# Designing a minibinder against a stage 0 sporulation protein A homolog

The target is a stage 0 sporulation protein A homolog from Eubacteriales.

Target sequence: MRISVLIIEDSIYSADLNVRTLKKTGLEVNHRVVASGKAMLSALHEKKWDLILSDNSMPNFEALRALKLRNSVDKSIPFIIVSEQITSEEVLAAFSSGCDGFVPKKNLPQINNLVKKLLNIP

Starting binder sequence: QSSEEEYLVTAEVEAIDKKGNKSRRRIVYRLFRNKESGTPYAFNKSVRLKGVIAPKVLKAEVKLLSQ

The predicted pose of the binder on its target:
């Protein structure tokens, strides 16, 4: 099974780690990495995505702003935030804004369980 | 009993429509958390408010439903 994943991340290392982690599900992963709202909007209008992974530590493009852009274009796309640090207030704000999953980077393999649930994969 | 905790979240949001009109709305959704990892997730169709682009969370209350 093949999925298209839009990765919102400004670190080449972190983006590569996200992709390698997703590939451990056995899925064929197509991906694109963007690090700005302009690039994200362009990618969203160019094709249909199965999943968005957004980093929460980018200095000029916060995950909640990326979530708002997803909401403005296609609310059906599952949106998972991947973060090094977060408070309970930030988790509640993210889910109350339509986030579908939240994974600390220390627990990155948890992305695979969430992806299977959100995409209805056995 | 289960491997997951289930929470009911009640949030008050300021909803902004495509015309820029603001309104206050109350949303209710279930939040799940794996007991071992602590990782939260939700199936958030109810939060994706029709006609709303940018909800702003004003406050939220959390109630444990099951564990």
């Amino acid at each position: 099974m093949r999925i298209s994943v839009l990765i919102i991340e400004d670190s080449i290392y972190s983006a590569d780690l996200n992709v390698r982690t997703l590939k451990k599900t056995g899925l064929e992963v197509n991906h694109r990495v963007v690090a700005s709202g302009k690039a994200m909007l362009s990618a969203l209008h160019e094709k249909k995505w199965d999943l968005i992974l957004s980093d929460n530590s980018m200095p000029n493009f916060e995950a909640l702003r990326a979530l708002k852009l997803r909401n403005s274009v296609d609310k059906s796309i599952p949106f998972i935030i991947v973060s090094e640090q977060i408070t309970s207030e930030e988790v509640l704000a993210a889910f109350s804004s339509g986030c579908d999953g939240f994974v600390p980077k220390k627990n990155l393999p948890q992305i695979n369980n969430l992806v299977k649930k959100l995409l209805n994969i056995p | 009993q289960s491997s997951e905790e289930e929470y009911l979240v009640t949030a008050e949001v300021e909803a902004i429509d495509k015309k820029g009109n603001k309104s206050r709305r109350r949303i209710v959704y279930r939040l799940f958390r794996n007991k071992e990892s602590g990782t939260p997730y939700a199936f958030n169709k109810s939060v994706r408010l029709k006609g709303v682009i940018a909800p702003k969370v004003l406050k939220a209350e959390v109630k444990l439903l099951s564990q």

All structures and binding outcomes here are computed predictions, not laboratory measurements.

1. Q: The starting binder is the first parent sequence, the one each variant is built on and compared with. What does the loop mutation L49->E do to it?

A: It is predicted to impair binding. Binder L49 hydrogen-bonds to target K75 through its backbone, and with glutamate there the complex cannot be modelled reliably. An acid near a lysine may look attractive, but the original bond does not use the side chain, and the contacts leave the loss unexplained. The mutation is dropped.

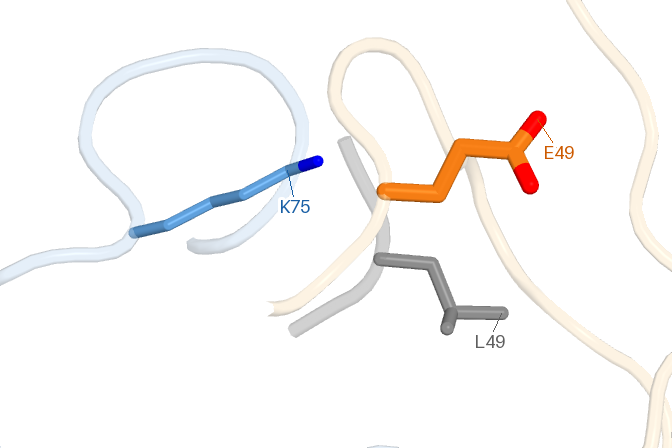
L49->E near target K75, overlaid on the parent pose, with the old side chain gray, the new one orange and target residues blue. Throughout, dashed lines are the polar contacts of just the one model drawn; only those that persist from model to model count as bonds in the text.

2. Q: What happens with A42->H + L49->E, both in binder loops?

A: Predicted affinity decreases, and no dependable pose emerges. In the parent sequence, A42 rests on target F95 and makes a backbone-to-backbone hydrogen bond with target D100. Histidine might crowd such a close approach, but L49->E is unfavorable alone, so the effect of H42 cannot be separated. Neither mutation is kept.

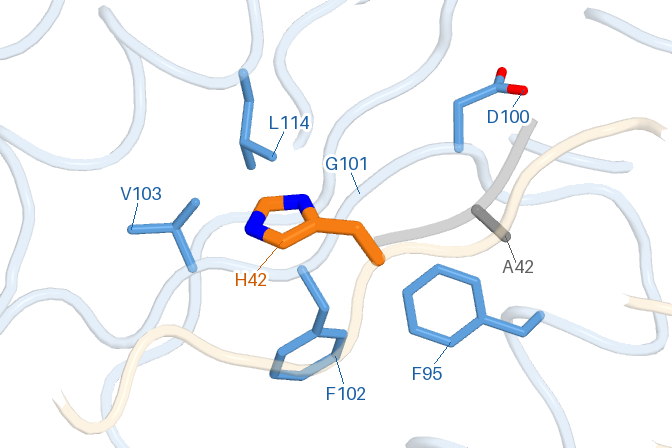
A42->H overlaid on the parent pose, with target F95, D100 and F102 among the residues shown.

3. Q: How does the loop mutation F43->V fare?

A: The variant is predicted to bind more weakly. Binder F43 lies against target K117 and L118, where its ring can cover both the leucine and the hydrocarbon stem of the lysine. Valine is also hydrophobic but probably too short to do this, though its placement is uncertain. F43 stays.

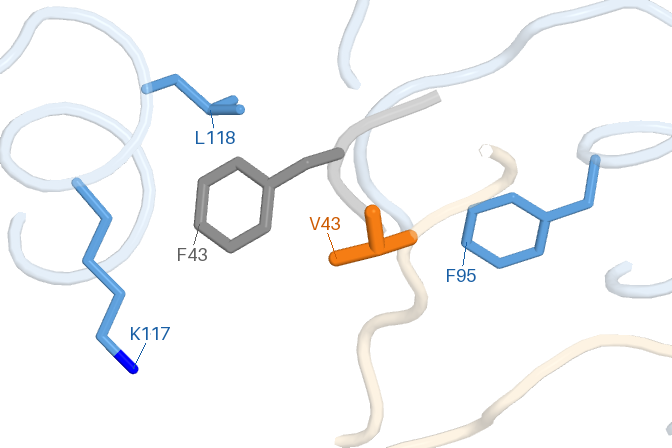
F43->V beside target F95, K117 and L118.

4. Q: What is the effect of L31->V in the binder's second strand?

A: This mutation is predicted to impair binding. Binder L31 meets the aromatic ring of target F95, and the valine variant has no trustworthy pose. Leucine's length and shape plausibly suit that spot in a way that a shorter branched side chain cannot match. The parent sequence is retained.

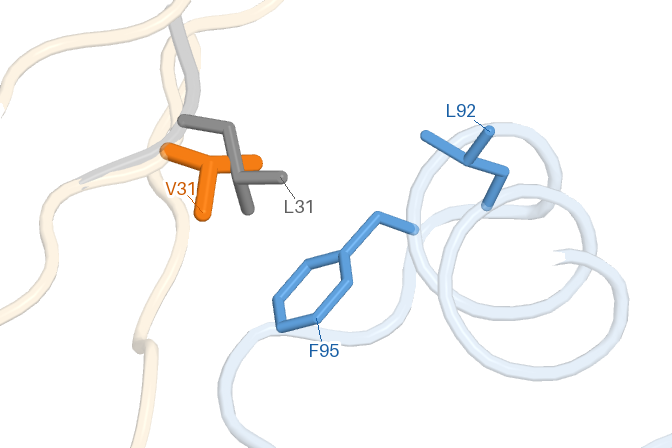
L31->V overlaid on the parent pose, near target L92 and F95.

5. Q: What does P55->E do in the fourth strand?

A: Predicted affinity is essentially unchanged. Binder P55 only grazes target N71 and S97, whereas E55 reaches target K68 and forms a salt bridge. Meanwhile, binder A54 loses its contact with K68, and binder T39 its contact with target Q110. These losses may cancel the gain, and exposed ion pairs often contribute little because water competes for both charges. The mutation is not adopted.

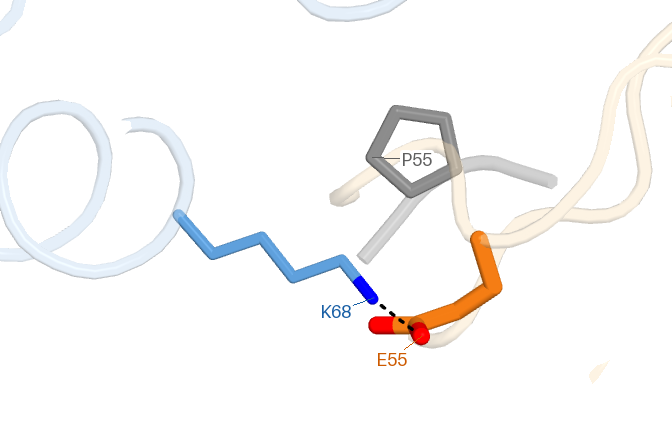
P55->E and target K68, with the old binder overlaid on the new pose.

6. Q: What follows from P40->L in the third strand?

A: Predicted affinity increases greatly. Like the proline, L40 sits against target V91, F95 and F102 and shares a backbone hydrogen bond with F102. Elsewhere, binder S37 gains contact with target N107, while binder N44 gives up its hydrogen bonds to the backbone of target F95 and C99.

Since position 40 keeps the same partners, the gain probably lies in the quality of the fit. Leucine can fill a hydrophobic hollow more fully, and unlike proline it has a backbone NH and sits easily in a strand. This variant becomes the parent sequence.

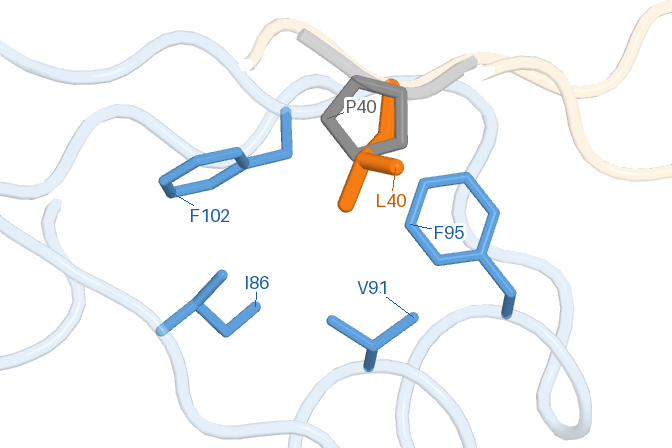
P40->L among target I86, V91, F95 and F102.

7. Q: What does the loop mutation V47->P do?

A: The binder is predicted to bind more weakly. Its V47 touches target G98, but P47 makes no lasting contact, and the binder adopts a different pose. Proline restricts the backbone and may bend this loop away from the shape that fits the target. V47 is kept.

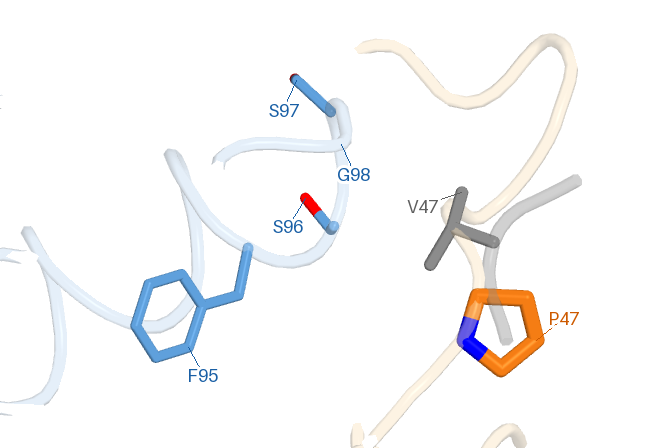
V47->P near target F95, S96, S97 and G98.

8. Q: How does F32->Y + L40->P, in the second and third strands, compare with the parent sequence?

A: It is predicted to impair binding severely, and no reliable complex is modelled. Binder F32 has no persistent target contact, while L40 lies on target V91, F95 and F102. Variant 6 shows how much leucine gains over proline, so the reversion is the likely cause, although Y32 may contribute. Both mutations are discarded.

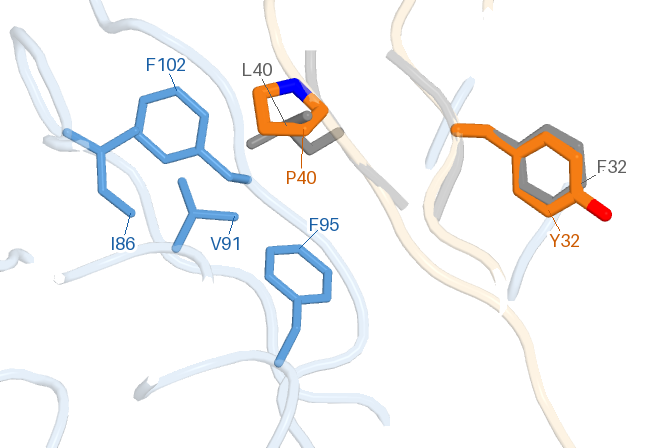
L40->P + F32->Y overlaid on the parent pose, with target I86, V91, F95 and F102.

9. Q: What about L31->W + T39->I, also in the second and third strands?

A: Predicted affinity decreases sharply. Both new side chains reach further: W31 adds target V91 and L92 to the contact with F95, and I39 adds target L114 to V103 and Q110. However, binder V9 and V62 lose target L92, and binder S37 loses target N107. The added bulk may push neighbors off the surface, though neither mutation can be blamed individually. The parent sequence stands.

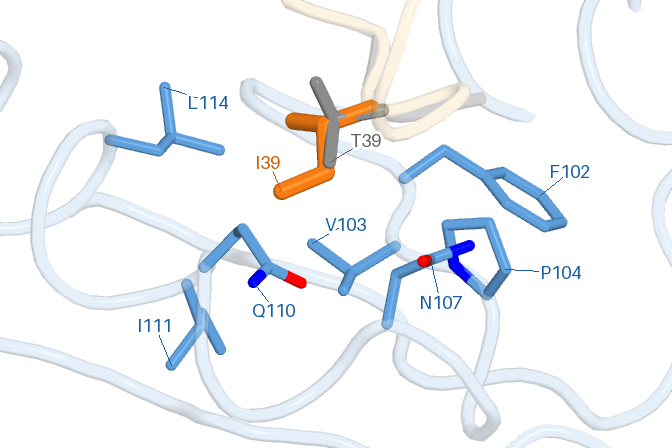
T39->I amid target residues including V103, N107, Q110 and L114.

10. Q: What happens with S37->T + T39->A, in the third strand and the loop before it?

A: Predicted binding stays about the same. Like the serine, T37 touches target N107 and Q110 and hydrogen-bonds to N107 through its backbone. A39 keeps target Q110 but no longer reaches V103, and binder V9 loses target L92. This edge of the interface seems to accept various small side chains. The pair is not carried forward.

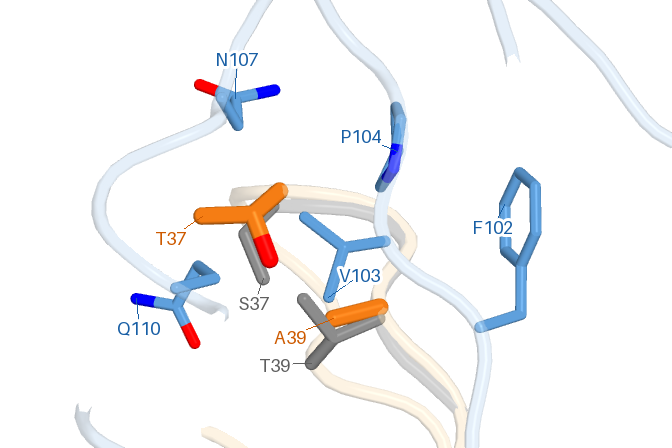
S37->T + T39->A near target V103, N107 and Q110.

11. Q: What is the result of I27->Y + Y29->N in the second strand?

A: The variant is predicted to bind far more weakly. Binder Y29 lies across target F95 and S96 and hydrogen-bonds to both the side chain and backbone of S96, whereas N29 makes no stable contact. Y27 retains isoleucine's contact with S96, touches F95 and bonds to its backbone.

Binder R48 and V57 gain contacts, but binder F43, L49 and V62 lose theirs with target K117, K75 and L92, respectively. A tyrosine at 27 apparently cannot stand in for the one at 29, although the two mutations are not tested separately. Both are rejected.

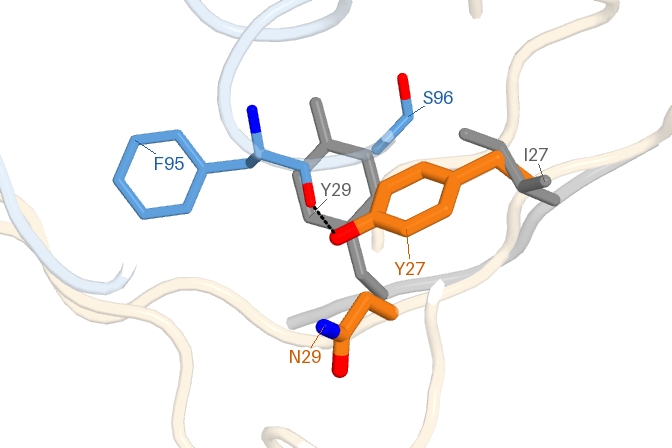
I27->Y + Y29->N at target F95 and S96, with the old binder overlaid on the new pose.

12. Q: How does the binder respond to A11->L + L49->H, in the first strand and a loop?

A: The pair is predicted to impair binding. Binder A11 only brushes target S96, while L11 settles against target L92 and S96. At the same time, binder Y29 loses its hydrogen bonds to S96, and binder V9 loses L92. H49 also lacks the backbone bond that L49 makes to target K75. Crowding at 11, a disturbed loop at 49, or both could be responsible. The parent sequence is unchanged.

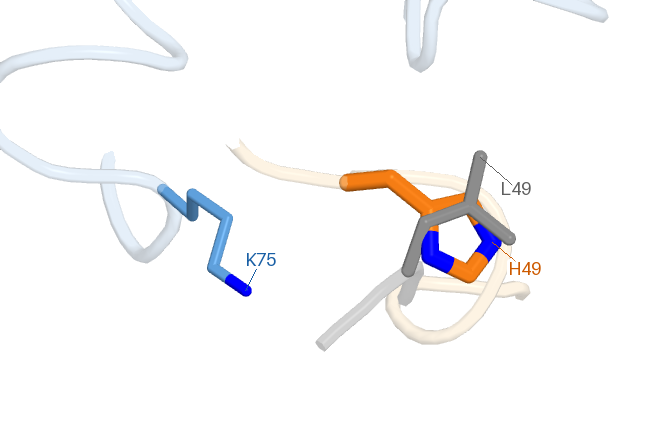
L49->H beside target K75.

13. Q: What does P55->Y + V57->E do in the fourth strand?

A: Predicted affinity decreases. Y55 touches target S97, as the proline does in this parent sequence. Binder V57 skims target L92, A93 and S96, whereas E57 presses on L92 and A93 and hydrogen-bonds to the A93 backbone. These contacts do not explain the decline, though holding a charge against nonpolar residues may be costly. Neither mutation is kept.

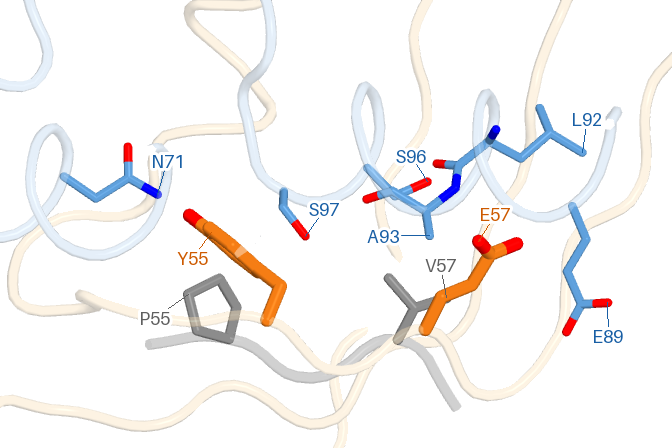
P55->Y + V57->E near target residues including L92, A93, S96 and S97.

14. Q: And I53->V + P55->V, in the same strand?

A: This combination is predicted to improve binding. Binder I53 touches only target S72, but V53 meets K68, N71 and S72 and bonds to N71 through its backbone. V55 extends proline's contact with target S97 to S96 and adds a backbone hydrogen bond to S97. Binder V9 and V62 lose target L92.

Valine is compact and favors strands, and replacing proline frees a backbone NH, so the strand may now lie closer to the target's helices. The credit belongs to the pair, and both mutations enter the parent sequence.

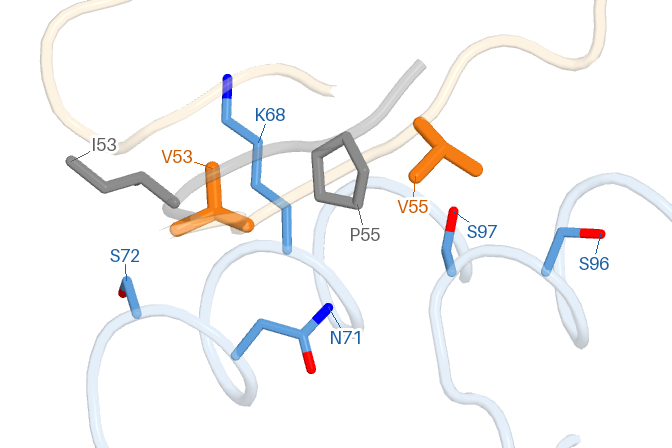
I53->V + P55->V against target K68, N71, S72, S96 and S97.

15. Q: What does L31->K do in the second strand?

A: A large decrease in affinity is predicted. K31 still touches target F95, while binder T39 loses target Q110. Lysine's stem can mimic part of a leucine, but its charged tip probably pays for being shielded from water beside this hydrophobic patch. L31 remains.

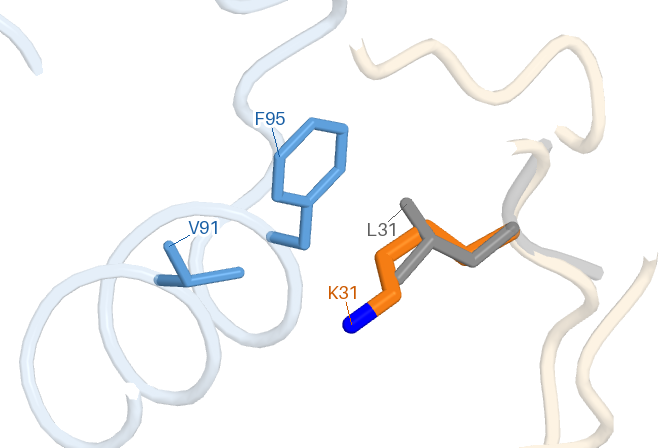
L31->K next to target V91 and F95.

16. Q: How does L40->F in the third strand compare?

A: Predicted affinity hardly changes. F40 keeps target V91, F95 and the backbone bond to F102, trading the packing against F102 for contact with I86. Binder V9 and V62 regain target L92, but binder S37 loses its packing on N107, and T39 loses V103 and Q110. The site seems to accept either large hydrophobic residue, with gains and losses balancing. The parent sequence keeps L40.

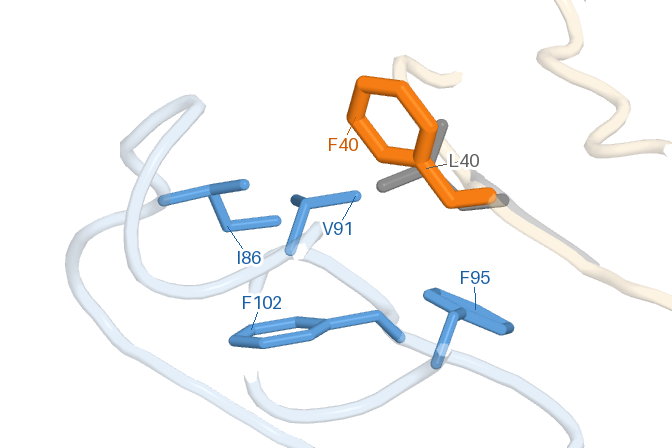
L40->F among target I86, V91, F95 and F102.

17. Q: What happens with the loop mutation L49->Q?

A: The variant is predicted to bind about as tightly as the parent sequence. Q49 preserves the backbone hydrogen bond to target K75, so a hydrophobic side chain appears unnecessary here. Because glutamine resembles glutamate in shape, the trouble in variant 1 may be the negative charge, although that variant has a different parent. The mutation is not adopted.

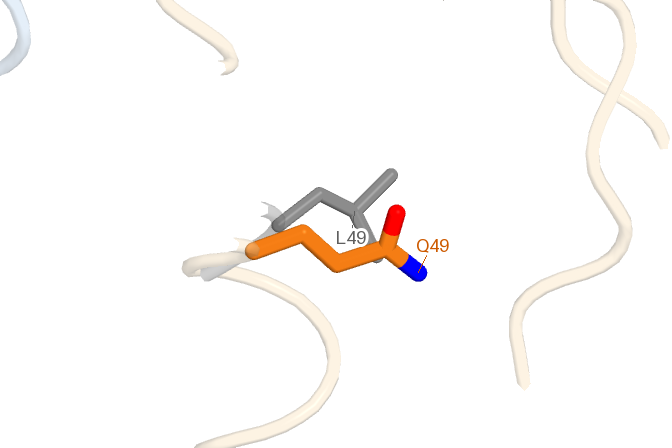
L49->Q, with no target residue close enough to be drawn.

18. Q: What is the effect of A11->Q in the first strand?

A: It is predicted to impair binding. Where alanine only grazes target S96, Q11 reaches target L92 and hydrogen-bonds to its backbone. However, binder Y29 loses both its packing and its hydrogen bonds with S96. Those bonds also disappear in variant 12, suggesting that a larger residue at 11 displaces Y29 from a more valuable interaction. A11 is retained.

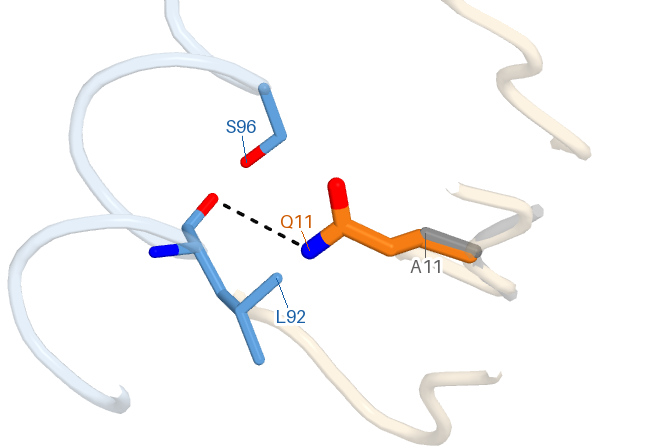
A11->Q near target L92 and S96.

The best design overall is variant 14, carrying P40->L + I53->V + P55->V. It has a confidently modelled interface and is predicted to bind far more tightly than the starting binder.

Final binder sequence: QSSEEEYLVTAEVEAIDKKGNKSRRRIVYRLFRNKESGTLYAFNKSVRLKGVVAVKVLKAEVKLLSQ

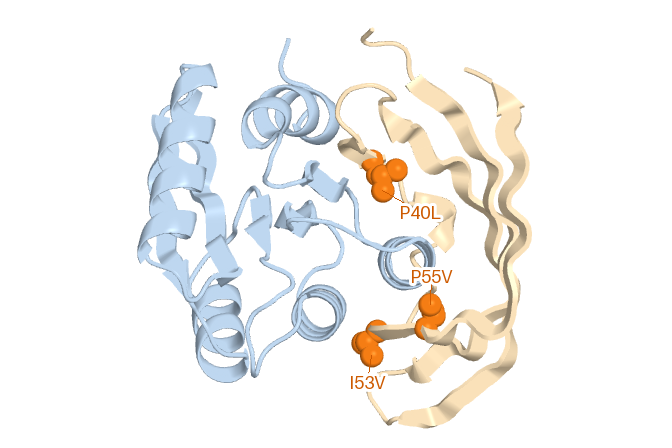
The final complex, with the target pale blue, the binder pale orange and side chains that differ from the start as orange spheres.

The predictions favor a binder that covers the target's hydrophobic patch at V91, F95 and F102. This calls for leucine or phenylalanine at binder position 40 and leucine at 31, with backbone hydrogen bonds from binder 40 and 42 to target F102 and D100. Beside this patch, they favor Y29 bonding to target S96, a small residue at 11 to leave it room, and a large nonpolar F43 against target L118. Valines at 53 and 55, taken together, suit the surface around target N71 and S97. Binder 37 and 39 tolerate small side chains, and 49 accepts leucine or glutamine, both of which preserve the backbone bond to target K75.

The predictions disfavor proline at 40 or 47, valine or lysine at 31, valine at 43, glutamate at 49 and bulk at 11. They also give little reason to add a salt bridge, a hydrogen bond or a larger side chain when it displaces contacts that already fit.